# Antibody Fv mutants against a Phascolarctobacterium ACT domain-containing protein

The starting design is a 234-residue antibody Fv, modelled against a helix and a neighbouring strand of its target, an ACT domain-containing protein from Phascolarctobacterium.

Target sequence: MFLIGGIKMFEKVLVTGQNDETLLPRVLRVLSKQGAQVRSLRMDAEENRLKLEIQLADVAAAQVAKLLAKQVAVESVATMA

Starting design: VH: QVQLVQSGAEVKKPGASVKVSCKASGYTFTALYLNWMRQAPGQGLEWMGWISPASGSTTYADKFQGRVTFTLDTSISTAYMELSRLRSDDTAVYYCARYSFGKSEGIGLVIWGQGTLVTVSS VL: DVVMTQSPLSLPVTLGQPASISCRSSQSLVDENGDNDLHWYLQKPGQSPQLLIYEASKRASGVPDRFSGSGSGTDFTLKISRVEAEDVGVYYCMQDNPDPYTFGQGTKLEIK

Predicted structure:
Amino acid sequence: MFLIGGIKMFEKVLVTGQNDETLLPRVLRVLSKQGAQVRSLRMDAEENRLKLEIQLADVAAAQVAKLLAKQVAVESVATMA
Amino acid sequence: QVQLVQSGAEVKKPGASVKVSCKASGYTFTALYLNWMRQAPGQGLEWMGWISPASGSTTYADKFQGRVTFTLDTSISTAYMELSRLRSDDTAVYYCARYSFGKSEGIGLVIWGQGTLVTVSS
Amino acid sequence: DVVMTQSPLSLPVTLGQPASISCRSSQSLVDENGDNDLHWYLQKPGQSPQLLIYEASKRASGVPDRFSGSGSGTDFTLKISRVEAEDVGVYYCMQDNPDPYTFGQGTKLEIK
Repeated sequence: MFLIGGIKMFEKVLVTGQNDETLLPRVLRVLSKQGAQVRSLRMDAEENRLKLEIQLADVAAAQVAKLLAKQVAVESVATMA
Repeated sequence: QVQLVQSGAEVKKPGASVKVSCKASGYTFTALYLNWMRQAPGQGLEWMGWISPASGSTTYADKFQGRVTFTLDTSISTAYMELSRLRSDDTAVYYCARYSFGKSEGIGLVIWGQGTLVTVSS
Repeated sequence: DVVMTQSPLSLPVTLGQPASISCRSSQSLVDENGDNDLHWYLQKPGQSPQLLIYEASKRASGVPDRFSGSGSGTDFTLKISRVEAEDVGVYYCMQDNPDPYTFGQGTKLEIK
């Protein structure tokens, strides 16, 4: 049985990177290519940093996190409860 | 610093179950995926699967599907691996490891627990 | 599952001499970013594995520069420019995309 608990889950992924105008387009390309089901995305720009908080289906979150971590302007990726 | 501390060695009979714990410290437990591997004596490493402490989502390697269960107690920053219907060829050292996504540490299985020997014998 | 094949499986080396370990995968390990999802680990006697090289060629934190990795696609090499006594152990290559993660059989490096 695939549906343990029977509820589709979403996971938050936090991306931290440099304040680089190409970061968001690169992130969106990864999400699109993976067919990730995104519930929300919030970007907060600070002086030298960008933070993106992405809520996406948990079945895609691990692979998306791996790919996002490898983007040029990305410094780290974490999951959030 | 960041560490994963596992429960002690276990001796089990065939048909029993074992539950190995992995206690995390030095980082936010829900931030990074935990993986389980095993290594039979004199053999190589074998991946068993991972769990997201944030969501509880799991992936199990096909070989272990139906016999392994990963669980969490987030209140004590601890993950558990339970393997049921033990056989003698389940004798191995079992490891938990944290997947890192930060370029400063490296990307991949960077932090490993010390390992837990599980011996299955009659 | 991706099969990872290492050679040699046993590698006796004289102190101070170079060492080279090969890893071949049954399919390309290049991900959609163009990175190789191939990593190298050292397991010293009685210890847990430790990451040496990630993404084929990048040294993990604290790893001496005598360790280097190269290769792309399906063929990868770990090199140690000058073997030291502390390098004794079993070396594993590993891939982590796709699931399941798979390891090579290991290469046991010994001082002869």

Binder residues carry H: for the heavy chain or L: for the light chain, and target residues have no prefix. Numbering runs sequentially along each chain and follows no antibody scheme.

CDR-H1 and CDR-H2 gather around target residues E11, A62, T79 and M80. CDR-H3 lies between the helical stretch from A65 to K70 and the strand that begins at E75. The light chain meets the helix mostly with polar groups, including acidic side chains around K70.

Every effect described here comes from comparing predicted interfaces, so structures and outcomes alike are computed rather than measured. Each mutant is built on the best design so far, called the reference, and compared with it.

## 1. H:S55P

With H:S55P introduced, the predicted affinity of the binder for the target falls. In the reference, this CDR-H2 serine rests against target E11 and hydrogen-bonds to it. Proline has neither a hydroxyl nor a backbone NH and restricts the loop's shape, any of which could disturb that contact. The mutant cannot be placed reliably on the target, and the starting design remains the reference.

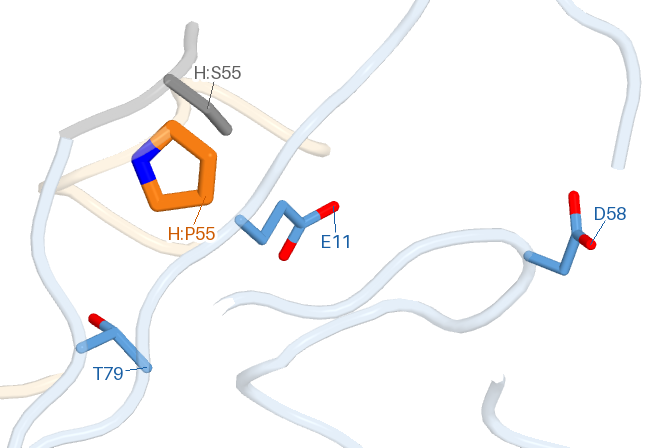
H:S55P beside target E11, D58 and T79, with the old side chain in gray, the new one in orange and target residues in blue. Each close-up shows one of several predicted models, with close polar atoms joined by dashes; the text follows the consensus of the predictions, so the two can differ.

## 2. H:L32D + H:Y33M

H:L32D + H:Y33M likely makes a poorer binder than the reference. H:L32 only grazes V77 and T79, whereas H:Y33 lies against E11, A62 and T79 and hydrogen-bonds to the backbone of A62. Methionine lacks the ring and hydroxyl suited to that job, and aspartate puts a charge where a hydrocarbon was. Either edit could be responsible, and the mutant's pose is uncertain. Neither is kept.

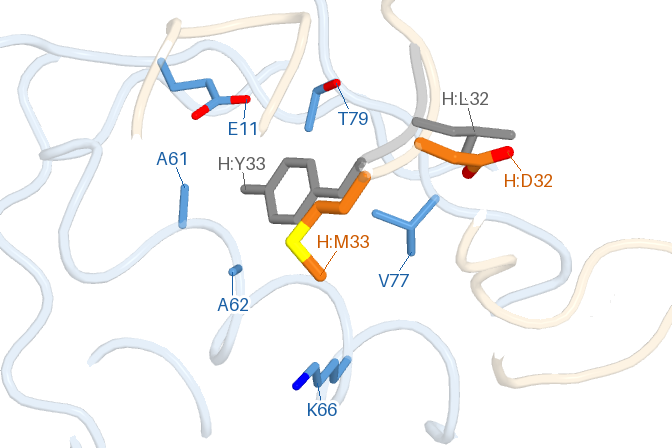
H:L32D + H:Y33M laid onto the reference pose, with target E11, A62, V77 and T79.

## 3. H:A54N

Once H:A54N is in place, the binder is expected to hold the target more loosely. The methyl group of H:A54 sits against M80, a small nonpolar match for a methionine. Asparagine is larger and polar and may fit this spot poorly, though there is no dependable pose to confirm it. Alanine stays.

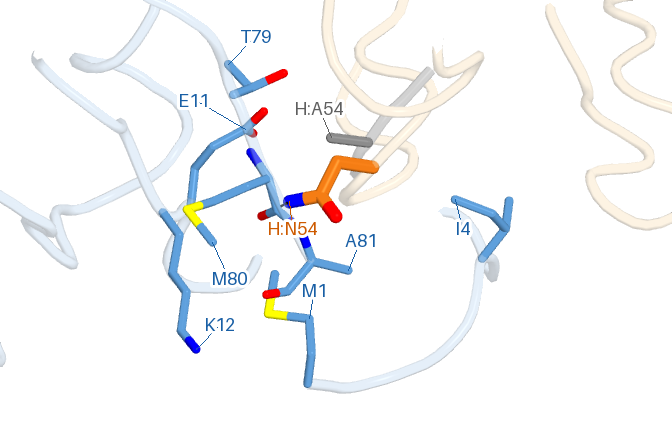
H:A54N with target E11, K12, T79, M80 and A81.

## 4. H:K103R + L:D31I

The H:K103R + L:D31I mutant looks, in prediction, like a worse binder than the reference. H:K103 lies along K70, hydrogen-bonds to the backbone of Q71 and V74, and pairs its own backbone with that of E75. L:D31 touches target L67 and forms a salt bridge with K70, which isoleucine cannot do. The mutant has no clear placement, and this pair alone cannot show which edit does the harm. Both are dropped.

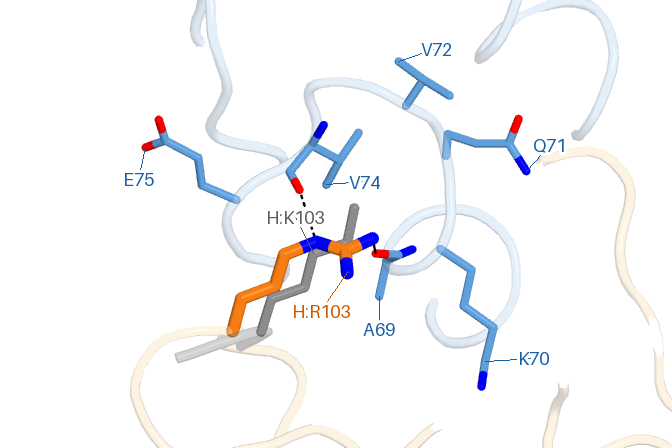
H:K103R with target K70, Q71, V74 and E75.

## 5. L:D96Q

With L:D96Q introduced, computed affinity drops. This CDR-L3 residue hydrogen-bonds to K66 through its backbone, which glutamine could also do in principle, so the contact does not explain the result. The aspartate may help shape the loop or offer a favorable charge near the lysine. The mutant's pose is unreliable, and the reference is unchanged.

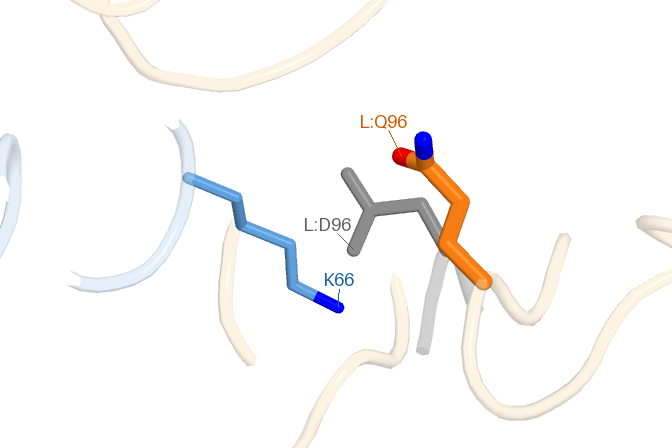
L:D96Q beside target K66.

## 6. H:K103R

H:K103R on its own likely gives a poorer binder than the reference. Arginine keeps the positive charge, yet no convincing complex emerges. The compact ammonium tip of lysine probably suits the backbone carbonyls of Q71 and V74 better than a broad, flat guanidinium does. The edit is discarded. Since it is unfavorable alone, the effect of L:D31I in mutant 4 remains unknown.

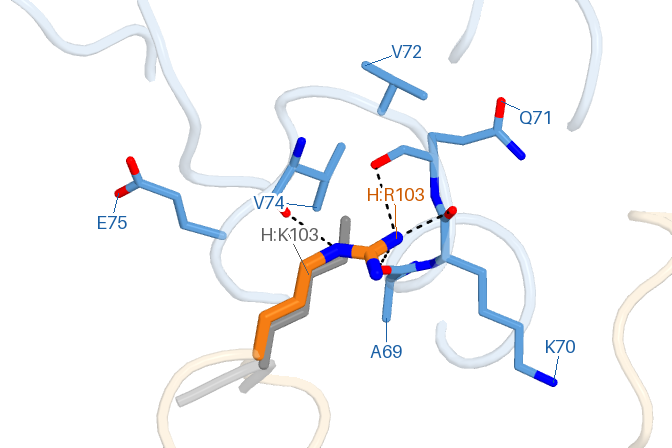
H:K103R among target A69, K70, Q71, V72, V74 and E75.

## 7. H:F101L

Once H:F101L is made, the binder is predicted to grip the target more tightly. Leucine keeps the phenylalanine's contacts with A65, K66, A69 and V77 and adds a backbone-to-backbone hydrogen bond with V77. A smaller hydrophobic side chain may let CDR-H3 settle closer to the strand while still covering the helix.

Elsewhere, H:K103 gains contact with V74, while H:S57 loses its contact with D58 and L:N97 its hydrogen bond to Q63. This mutant becomes the reference.

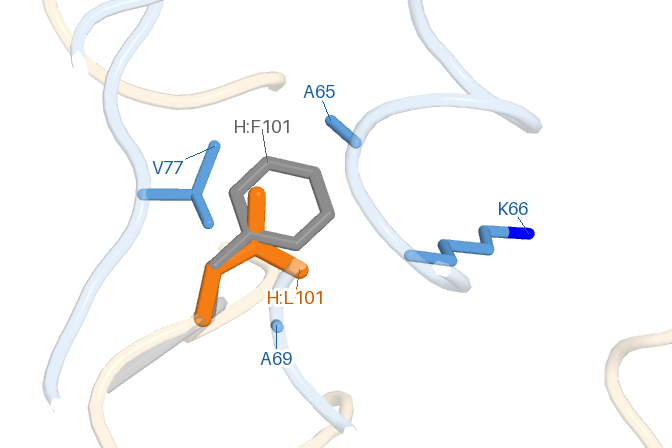
H:F101L with target A65, K66, A69 and V77.

## 8. H:K103Y

As modelled, the H:K103Y mutant looks like a far worse binder than the reference. The lysine now lies against both K70 and V74 and keeps its hydrogen bonds to the target backbone. Tyrosine removes the charge and puts a rigid ring in place of a flexible chain, probably spoiling that fit. No trustworthy pose results, and lysine is retained.

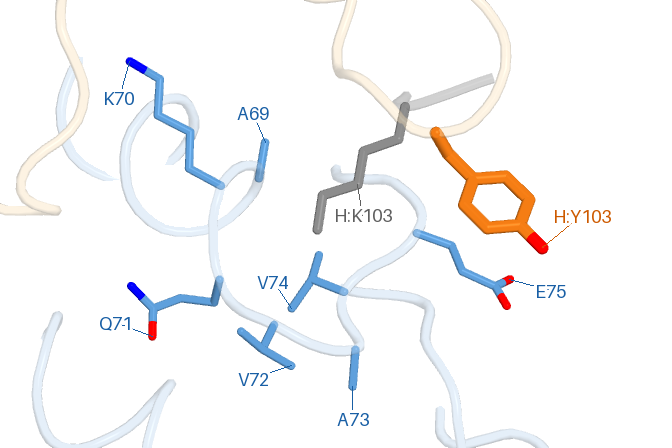
H:K103Y laid onto the reference pose, with target residues A69 through E75.

## 9. H:S52T + H:L101D

With H:S52T + H:L101D introduced, predicted affinity falls sharply. Aspartate at H:101 would bring a charge into the largely nonpolar patch at A65, A69 and V77, where shedding its water would be costly. Threonine at H:52 keeps a hydroxyl, but its extra methyl could upset the serine's hydrogen bond to E11. The edits are not tested separately and the pose is uncertain, so the loss cannot be assigned to either. Neither is carried forward.

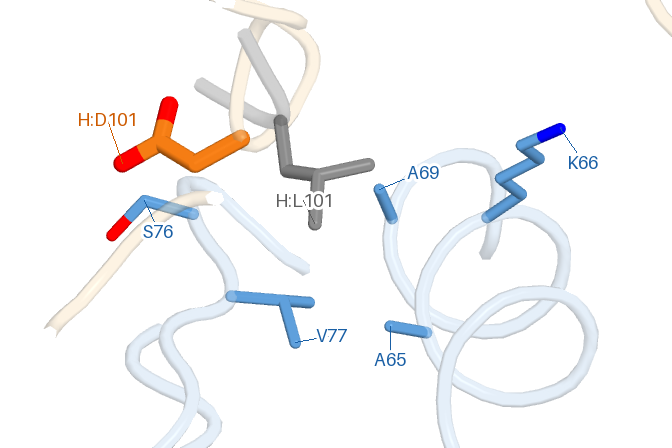
H:L101D laid onto the reference pose, with target A65, K66, A69, S76 and V77.

## 10. H:K103D

H:K103D likely yields a much poorer binder than the reference. Aspartate is shorter than lysine and oppositely charged, and its carboxylate cannot donate hydrogen bonds to the carbonyls of Q71 and V74. That mismatch plausibly explains why the mutant finds no well-defined position on the target. The reference stands.

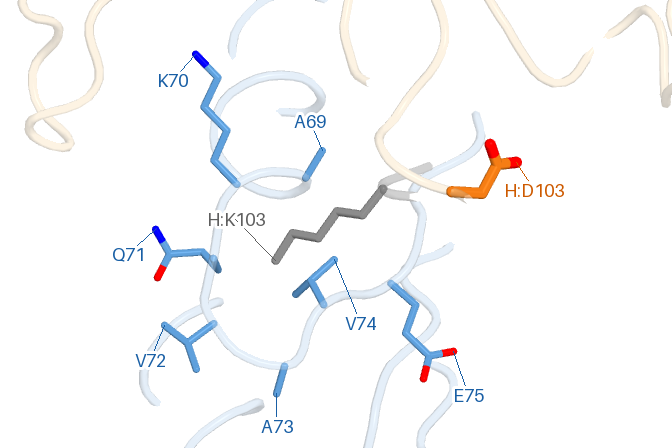
H:K103D overlaid on the reference pose, with target K70, Q71, V74 and E75.

## 11. H:Y99E

Once H:Y99E is in place, the modelled binder holds the target more loosely. The tyrosine lies against K66, but glutamate hardly reaches it, despite the complementary charge. L:Y101 gains packing against K66, while H:L101 loses contact with A65 and H:I107 with A69. The aromatic ring seems to help seat CDR-H3 on the helix, so tyrosine stays.

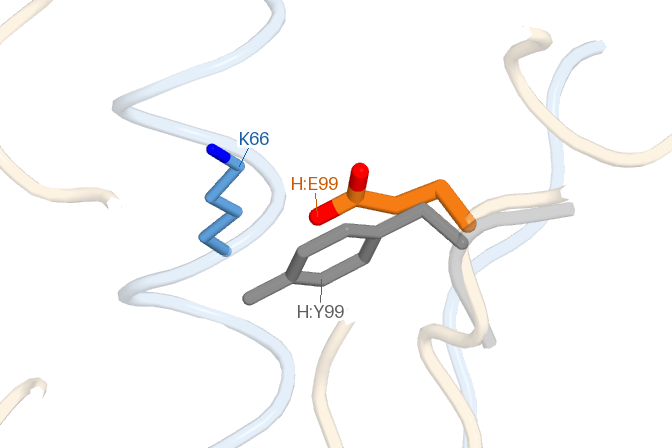
H:Y99E beside target K66.

## 12. H:A54Q

The H:A54Q mutant looks like a worse binder than the reference in the prediction. Alanine here touches T79 and M80. Glutamine keeps M80, trades T79 for E11 and hydrogen-bonds to the backbone of K12 and M80, while H:K103 gains a hydrogen bond to the backbone of V72.

These added bonds do not explain the decline. Taken with H:A54N, the result suggests that fitting a larger polar side chain here costs more than it returns. The edit is not kept.

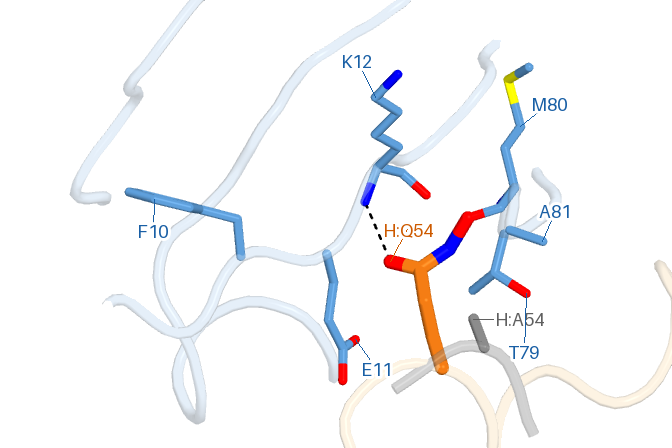
H:A54Q with target E11, K12, T79 and M80.

## 13. H:K103R

With H:K103R introduced again, now alongside H:L101, computed affinity falls steeply. As in mutant 6, the binder cannot be placed with confidence. Leucine at H:101 evidently does not make room for arginine, and charge alone again seems insufficient to replace the lysine's fit against K70, Q71 and V74. The reference keeps lysine.

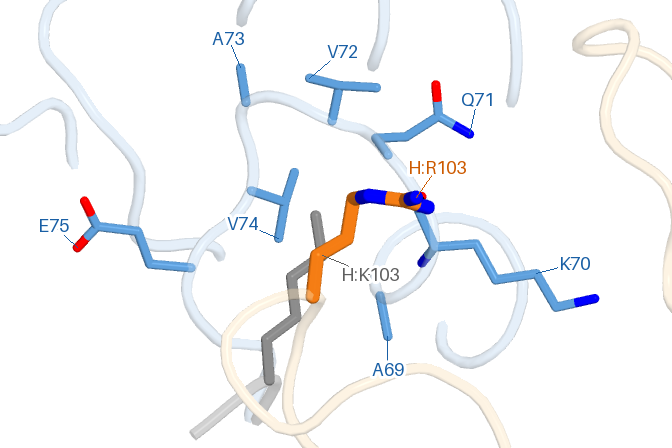
H:K103R with target residues A69 through E75.

## 14. H:G102S

H:G102S likely makes a far better binder than the reference. Glycine and serine both merely brush E75 and S76, so the contacts do not account for the large gain. One possibility is that serine, being less flexible, steadies the backbone between H:L101 and H:K103, which hydrogen-bond to the target strand at V77 and E75. This mutant becomes the reference.

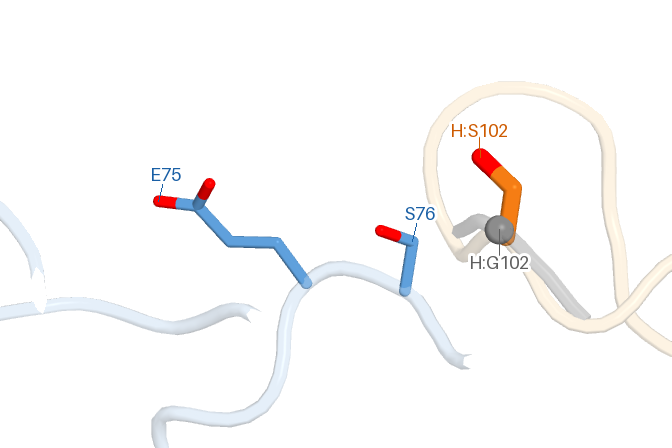
H:G102S beside target E75 and S76.

## 15. H:L32N + H:W50L

Once H:L32N + H:W50L is introduced, the binder is expected to bind the target more tightly. Where H:L32 only skims V77 and T79, H:N32 hydrogen-bonds to T79 through its backbone. At H:50, leucine gives up most of the tryptophan's contact with A62.

Elsewhere, H:S57 regains contact with D58, L:N97 settles against Q63, and the backbone of L:D96 hydrogen-bonds to Q63. H:S55 stops packing against E11 but keeps its hydrogen bond. This suggests a small reseating of the Fv, for which neither edit can be credited alone. Both are carried forward.

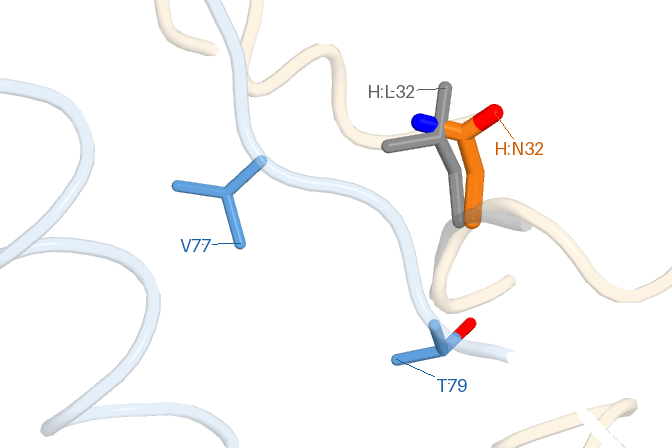
H:L32N with target V77 and T79.

## The final design

The best design overall is mutant 15, which carries H:L32N + H:W50L + H:F101L + H:G102S and is predicted to bind far better than the starting design.

Final design: VH: QVQLVQSGAEVKKPGASVKVSCKASGYTFTANYLNWMRQAPGQGLEWMGLISPASGSTTYADKFQGRVTFTLDTSISTAYMELSRLRSDDTAVYYCARYSLSKSEGIGLVIWGQGTLVTVSS VL: DVVMTQSPLSLPVTLGQPASISCRSSQSLVDENGDNDLHWYLQKPGQSPQLLIYEASKRASGVPDRFSGSGSGTDFTLKISRVEAEDVGVYYCMQDNPDPYTFGQGTKLEIK

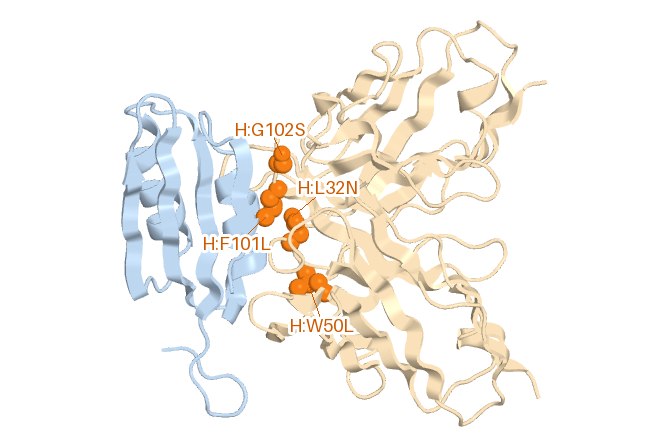
The whole final complex, with the target in pale blue, the binder in pale orange and the side chains that differ from the start as orange spheres.

## What this target wants from a binder

The predictions favor a CDR-H3 that covers the target helix while pairing its backbone with the adjacent strand. At H:101, leucine suits the patch formed by A65, K66, A69 and V77 better than phenylalanine. At H:102, serine is strongly preferred to glycine, perhaps for loop shape. H:103 calls for lysine, reaching the backbone of Q71 and V74, and H:99 does better with tyrosine than glutamate against K66.

Around this core, the favored design offers target E11 the hydroxyls of H:Y33, H:S52 and H:S55, meets T79 with the CDR-H1 backbone, and keeps a small alanine at H:54 against M80. H:N32 and H:L50 are supported only as a pair. In the light chain, aspartate is preferred to glutamine at L:96. The acidic L:D31, L:D37 and L:E55 surround K70, although no mutant isolates their contributions.

The predictions argue against arginine, tyrosine or aspartate at H:103, amide side chains at H:54 and proline at H:55. Aspartate at H:101 and removal of the H:Y33 ring are also suspect, but appear only in combined edits. Keeping a charge, adding a complementary one or gaining hydrogen bonds does not by itself improve predicted binding here, and the size and shape of the side chain appear to matter at least as much.